# Recognition of a RelE/StbE family toxin by a minibinder

The target was a bacterial RelE/StbE family addiction module toxin.

Target sequence: MKIVFSEKAEKQFLKLDHPIQKQIQKFVKRLEQTKNPRETGKMLVGNLLGFWRYRVGDYRLICRIQDKELVIIVVEVGHRRKVYASR

Starting minibinder: GRRHRERAAYIFGVAVNIAADDGLTAEEVLAEARKTEREFRRLRVSSRAKREGYGLKRYITDAANNGTLNDPAIQAEMVRRYNALVAALRQ

Predicted structure:
């Protein structure tokens, strides 16, 4: 799977402490090698219907999985306590 | 109106996503459920939607207090109840 960060997610990622950035980069490298992107993570509902969520320590990646394109788009990166509430 | 129905679906969606997060504590889930109920009480939606929303909040609260938030059957039921709320909001 190809992993792409949206402009918003990239800005969120760049604001994180470097150790957290490294944890997420390591996770993304593993996710790129997956044959089944939904093997881990969880489907979301409500305002995030159609999004998939991955967990990296205390942080979450909110993603859209495009099966036909073999692309995972990271649309939000945030702390577990904050990431689910967006306007 | 439409804004209130959309807001109700939004705040309960957040509450369910939080309740289903393995890394959040029962206290964090309960705090969000209480916040959701306080806001929902002020929203103008149908009586059916009110019943569904308060029922979903109670379900989340019970699961948090019983320590069953991580049970897949409980999480599936939260989603089913969320979908029932959304259906009621559209009527």
């Amino acid at each position: 799977m190809k992993i792409v960060f949206s402009e918003k997610a990239e800005k969120q990622f760049l604001k994180l402490d470097h150790p957290i950035q490294k944890q997420i980069q390591k996770f993304v490298k593993r996710l790129e090698q997956t044959k089944n992107p939904r093997e881990t993570g969880k489907m979301l509902v409500g305002n995030l219907l159609g999004f998939w969520r991955y967990r990296v320590g205390d942080y979450r990646l909110i993603c859209r999985i495009q099966d036909k394109e073999l692309v995972i788009i990271v649309v939000e990166v945030g702390h577990r306590r904050k990431v689910y509430a967006s306007r | 109106g439409r804004r209130h129905r959309e807001r109700a679906a939004y705040i309960f969606g957040v509450a369910v996503n939080i309740a289903a997060d393995d890394g959040l504590t029962a206290e964090e889930v309960l705090a969000e459920a209480r916040k959701t109920e306080r806001e929902f009480r002020r929203l103008r939606v149908s009586s059916r939607a009110k019943r569904e929303g308060y029922g979903l909040k109670r379900y989340i609260t019970d699961a948090a207090n019983n320590g069953t938030l991580n049970d897949p059957a409980i999480q599936a039921e939260m989603v089913r109840r969320y979908n029932a709320l959304v259906a009621a909001l559209r009527q």

All structures and effects described here were computed, not measured, with each design judged at its predicted interface.

## The binder's loop and its surroundings

Step 1 made the mutation D22P, in the loop between the binder's first two helices, and it was predicted to be harmless but no improvement. The aspartate had formed a salt bridge with target K42. Proline gave this up and rested against target R55, while the backbone of binder A20 lost its hydrogen bond to K42 and binder E28 gained packing against target R81. The gains and losses may have cancelled out. The starting sequence remained the working design.

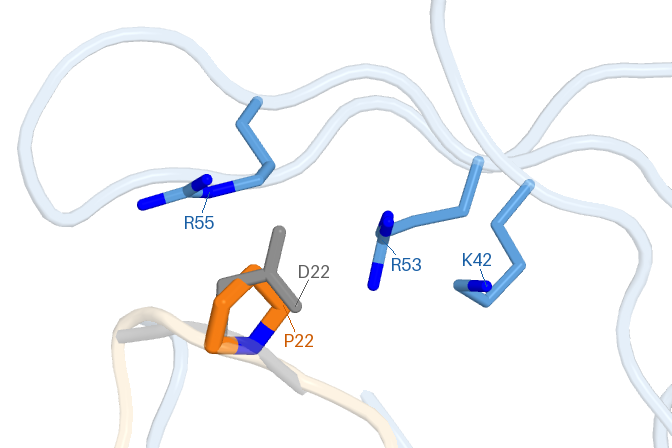
D22P near target K42, R53 and R55, with the old side chain in gray, the new one in orange and the target's residues in blue. Each close-up shows one of several predicted models, with close polar atoms joined by dashes; the text follows the consensus of the predictions, so the two can differ.

Step 2 combined L24F, in the same loop, with D71E, in a later one, and the pair was predicted to be helpful. Leucine had lain against target R80, whereas phenylalanine reached both R80 and Y84. An aromatic ring offers a broad face to the flat groups of arginine and tyrosine, which may have outweighed the loss of the salt bridge between binder D22 and target K42. Position 71 made no steady contact in either form, so L24F was the likelier cause, although it was not tested alone. Both mutations entered the working design.

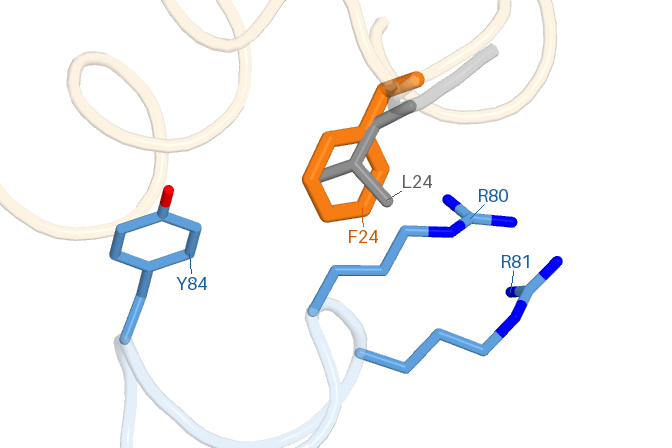
L24F beside target R80, R81 and Y84.

In step 3, E28V in the binder's second helix was predicted to be very damaging. The glutamate had formed salt bridges with target R80 and R81. Valine, short and uncharged, found no steady partner, and binder V14 also lost its packing against target Y84. These arginines appeared to need a negative charge held out far enough to meet them, and E28 was kept.

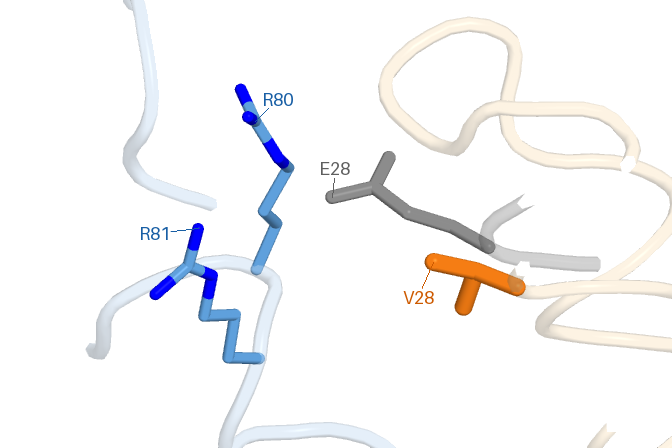
E28V with target R80 and R81.

Step 4 returned to the loop mutation D22P, which this time was predicted to be advantageous. In the working design, D22 now paired with target R55 rather than K42. Proline packed against R55, and the neighbouring binder residue D21 took up a salt bridge with that arginine, although the backbone of binder A20 again lost its hydrogen bond to K42.

R55 thus kept an acidic partner and gained a nonpolar one, and position 22 no longer had a salt bridge with K42 to lose. This may explain the difference from step 1, and it showed how a mutation's value could depend on its surroundings. P22 was carried forward.

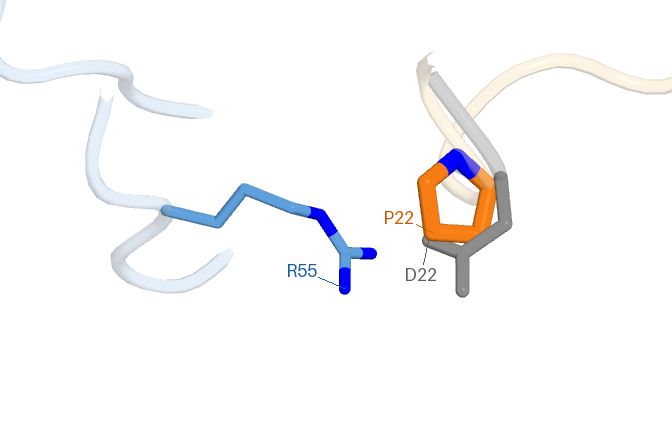
D22P next to target R55.

Step 5 paired N17D, in the binder's first helix, with F24N in the loop, a combination predicted to be severely harmful. Like the asparagine before it, D17 packed against target L44 and Y84 and hydrogen-bonded to the backbone of V45. N24 made a hydrogen bond to target R80 in place of the ring's packing against R80 and Y84, and binder A20 gained contact with target K42. Losing the aromatic surface could have been costly, as could placing a charge against nonpolar neighbours at position 17. The effects could not be separated, and neither mutation was kept.

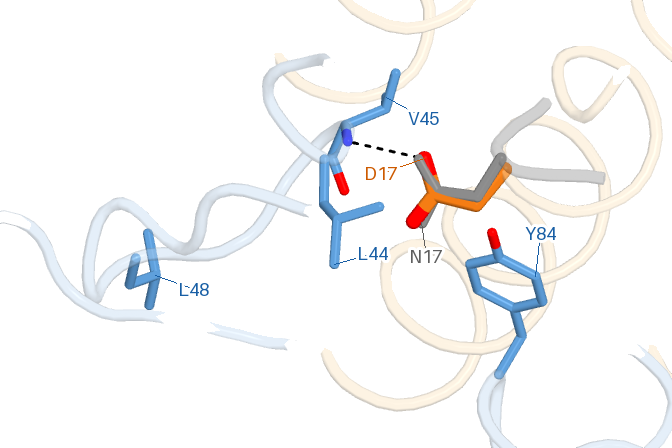
N17D among target L44, V45, L48 and Y84.

## Around target K42 and the strand arginines

Y10K in the binder's first helix and Q75V in its fourth, made together in step 6, were predicted to be damaging. The tyrosine had lain against target N47 and A85 and hydrogen-bonded to the A85 backbone. Lysine still touched N47, but left A85 and bonded to the backbone of target R87. At position 75, valine lost the glutamine's hydrogen bond to target K42 and put nothing steady in its place. Either loss might have accounted for the result, and the working design retained Y10 and Q75.

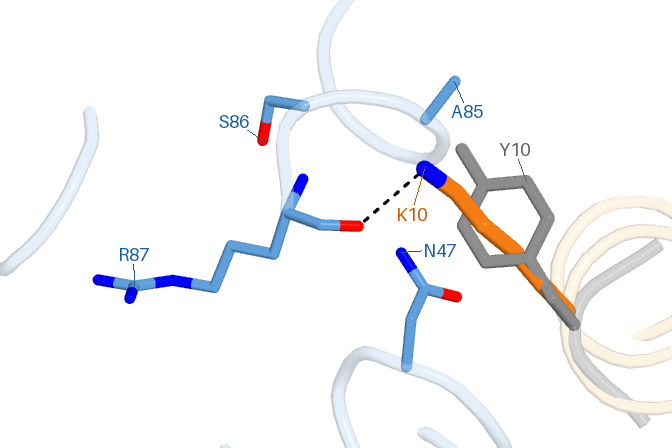
Y10K with target N47, A85, S86 and R87.

Step 7 introduced A20Q at the end of the binder's first helix, and the change was predicted to be helpful. Alanine had only grazed target R53. Glutamine extended to K42 and M43 as well, but its contacts were all faint and did not clearly explain the gain. A longer, flexible polar side chain may simply have suited the space near these mostly charged residues. Q20 joined the working design.

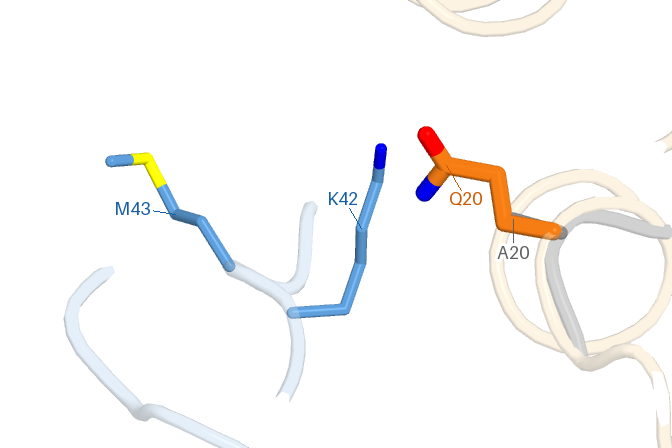
A20Q near target K42 and M43.

The loop mutation D21Q, in step 8, was predicted to be highly damaging. The aspartate had formed salt bridges with R53, R55 and R60 on the target's strands, and had both packed against and hydrogen-bonded to target Y84. With glutamine, the binder could not be placed reliably, so no new contacts could be described. An amide can still make hydrogen bonds, but it cannot offset the charge of clustered arginines, and glutamine is also longer than aspartate. D21 appeared to anchor the interface, and it stayed.

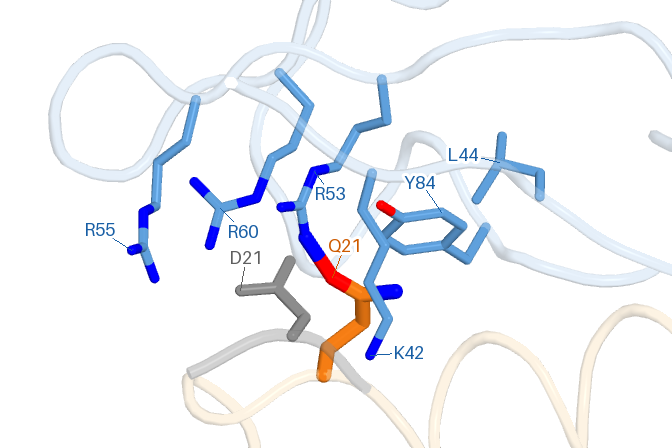
D21Q among target K42, L44, R53, R55, R60 and Y84.

In step 9, V79H in the binder's fourth helix was predicted to be tolerated, with no net change. Valine had packed against target V45. Histidine preserved that contact and also reached M43, while binder Q20 gained a hydrogen bond to the M43 backbone. The added contacts brought no evident benefit, perhaps because partly removing a polar ring from water carried a cost of its own. The working design kept V79.

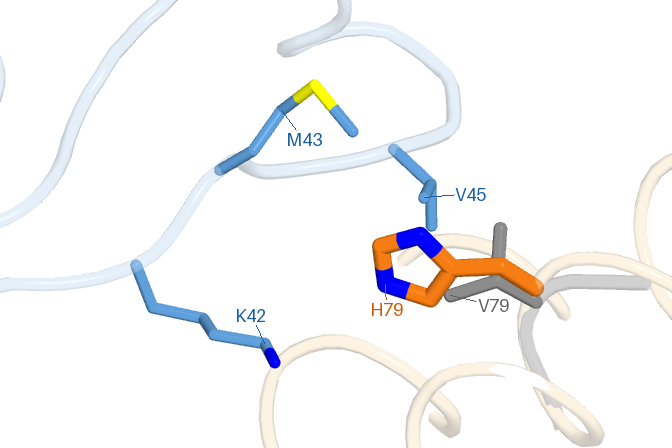
V79H beside target K42, M43 and V45.

Step 10 brought together I18V in the binder's first helix and Q75E in its fourth, and the result was predicted to be harmful. Isoleucine had rested against target Y84, which the shorter valine scarcely reached. Glutamine had both hydrogen-bonded to and packed against target K42, whereas glutamate formed a salt bridge without that packing. Both positions therefore seemed to fit less closely, although this step alone could not show which mattered more. Both mutations were dropped.

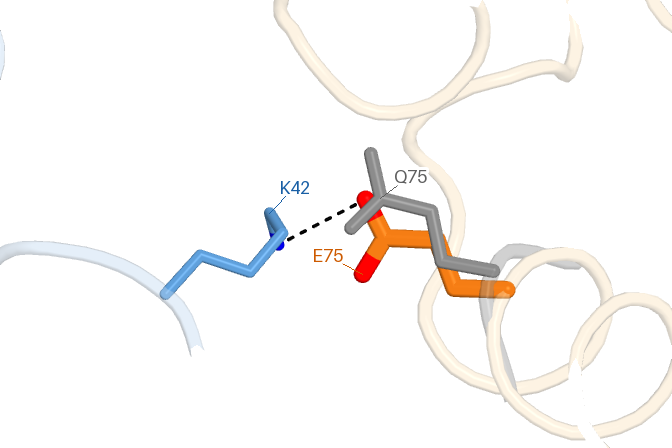
Q75E facing target K42.

For step 11, N17K in the first helix was combined with D21L in the loop, and together they were predicted to be severely damaging. Binder N17 had nestled against target L44, V45 and Y84 and bonded to the V45 backbone, while D21 had engaged Y84 and the strand arginines. No trustworthy arrangement of the complex emerged for the variant. As in step 8, removing the charge at position 21 could have been sufficient, so the effect of the lysine remained unknown. The working design was unchanged.

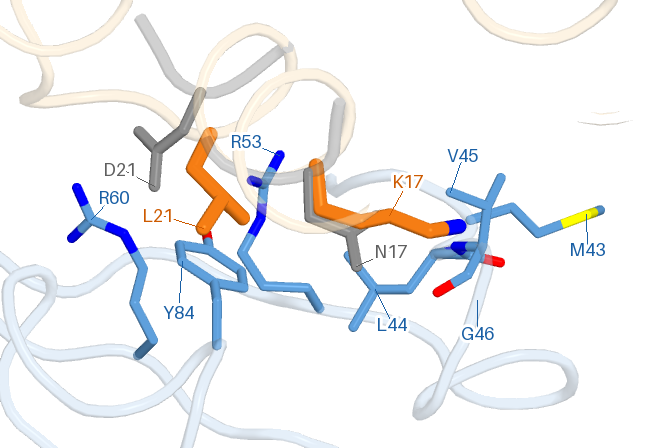
N17K and D21L laid onto the earlier design's pose, with target M43, L44, V45, G46, R53, R60 and Y84.

Step 12, which made Q20V in the binder's first helix and K35S in its second, was predicted to be harmful. Valine packed against target K42, replacing the glutamine's light touches on K42, M43 and R53. Position 35 had no steady contact before or after. The contacts did not explain the decline. A branched nonpolar residue may have suited the charged surroundings poorly, or either mutation may have weakened its helix, since both new residues favor helices less than those they replaced. Neither was retained.

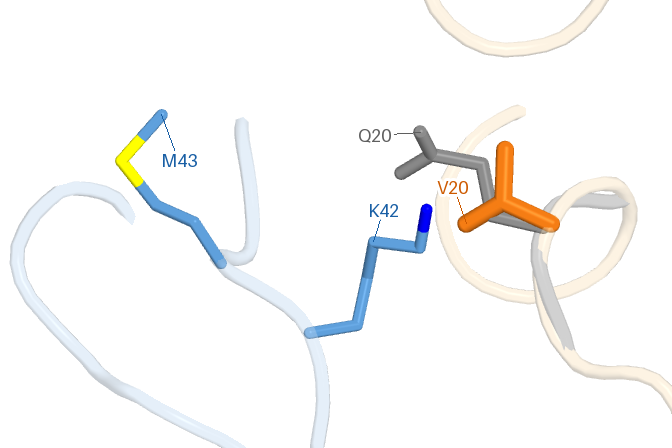
Q20V near target K42 and M43.

## The V45 patch and the periphery

In step 13, V16F in the binder's first helix and Q75M in its fourth were jointly predicted to be very harmful. Phenylalanine packed against target V45, as valine had, but methionine lost the glutamine's hold on target K42. Elsewhere, binder V14 came away from target Y84 and binder V79 from target V45, although binder Q20 gained a hydrogen bond to the backbone of target M43. These scattered losses suggested that the bulky ring might have shifted the helices on the target, but its share could not be separated from that of Q75M. Both were discarded.

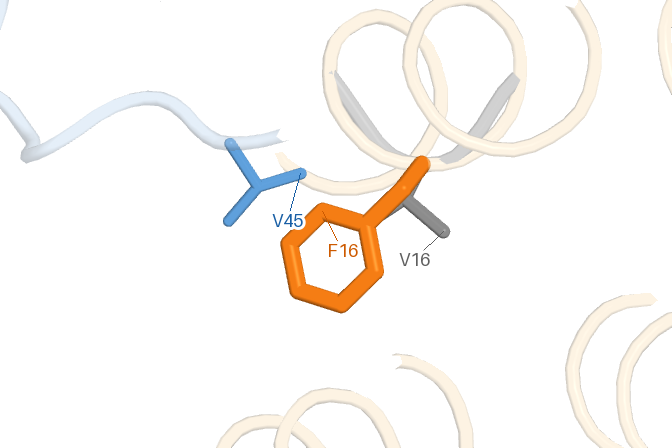
V16F against target V45.

Step 14 made N66Q in the binder's third helix and I74T in its fourth, which were predicted to be harmless and left the design about level. Neither position made steady contact with the target, with the old residues or the new. Even next to Q75, a change from a nonpolar to a polar side chain seemed to matter little to the interface. The pair was not carried forward.

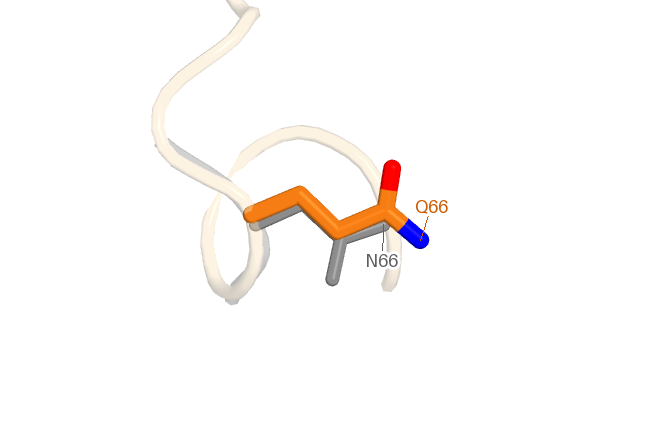
N66Q, with no target residue close enough to be drawn.

R3E, near the start of the binder's first helix, was predicted in step 15 to be tolerated without benefit. Neither arginine nor glutamate engaged the target steadily there. Although the binding site was rich in positive charge, making the binder more negative at a distance apparently did little, in contrast to the directly paired acids at positions 21 and 28. R3 remained in the working design.

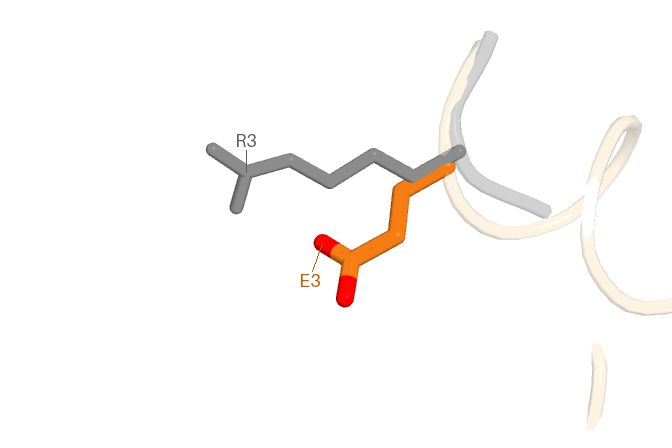
R3E, with no target residue near enough to appear.

Step 16 made the fourth-helix mutation Q75E on its own, and it was predicted to be damaging. As in step 10, a salt bridge with target K42 replaced the glutamine's hydrogen bond and packing, so this mutation could cause a decline without I18V. A charge pair is not automatically better than a neutral hydrogen bond, because charged groups pay more to shed their water. That cost, together with the lost packing, may have outweighed the attraction. Q75 was kept.

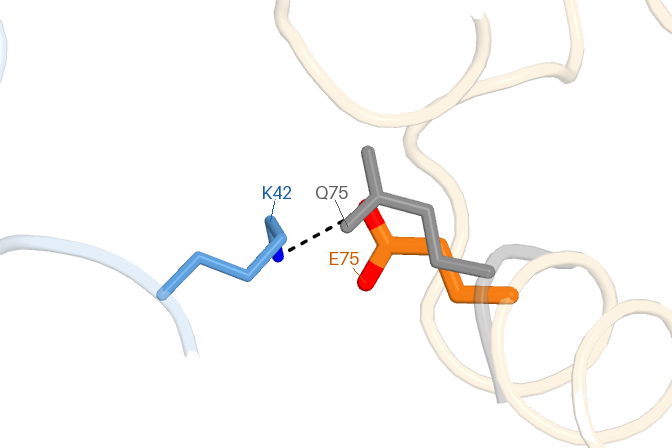
Q75E with target K42.

In step 17, Y82I in the binder's fourth helix was predicted to be harmful. Tyrosine had covered target V45 and G46, whereas isoleucine reached only V45. Glycine has no side chain and leaves its backbone open to a flat ring, so the shorter, branched residue probably covered this part of the target loop less well. The working design retained Y82.

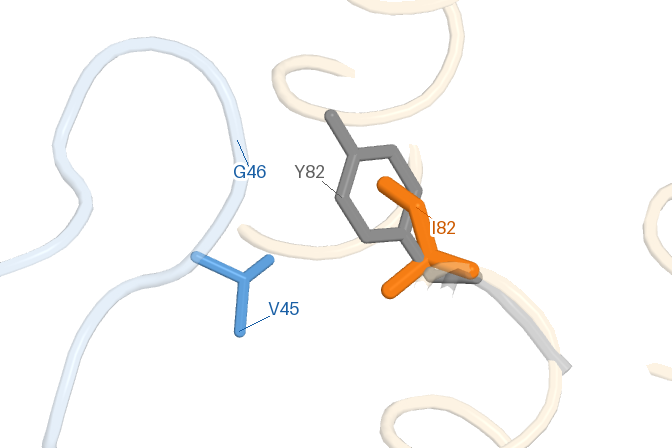
Y82I beside target V45 and G46.

## The interface as a whole

The best design was the working design reached in step 7, which carried A20Q, D22P, L24F and D71E. It was predicted to be far better than the starting minibinder, and its interface was modelled with confidence.

Final sequence: GRRHRERAAYIFGVAVNIAQDPGFTAEEVLAEARKTEREFRRLRVSSRAKREGYGLKRYITDAANNGTLNEPAIQAEMVRRYNALVAALRQ

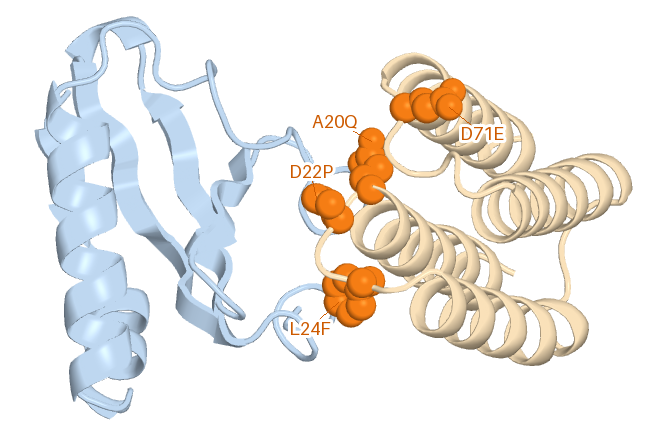
The whole final complex, with the target in pale blue, the binder in pale orange and the side chains that differ from the start as orange spheres.

The predictions favored acidic side chains placed directly against the target's arginines: an aspartate at binder position 21 for R53, R55 and R60, and a glutamate at 28 for R80 and R81. Between them, they favored an aromatic ring at 24 against target R80 and Y84, though this was only ever changed alongside another residue, and proline at 22 once that ring was present. Glutamine was the preferred residue among those tried at 20, and also at 75, where it met target K42.

Around these positions, the favored design covered the target's loops closely. Binder Y82 spanned target V45 and G46, with the binder's compact V16 and V79 also against V45. Binder N17 bonded to the V45 backbone, binder V14 and I18 rested on target Y84, and binder Y10 met target N47 and A85. The evidence for positions 10, 16, 17 and 18 came only from paired mutations, and position 14 was never varied.

Above all, the predictions argued against removing the charge at binder position 21 or 28. They also disfavored glutamate at 75 and the loss of the ring at 82 and, less certainly, added bulk at 16 or a small polar residue at 24. Mutations confined to positions away from the target brought no predicted gain.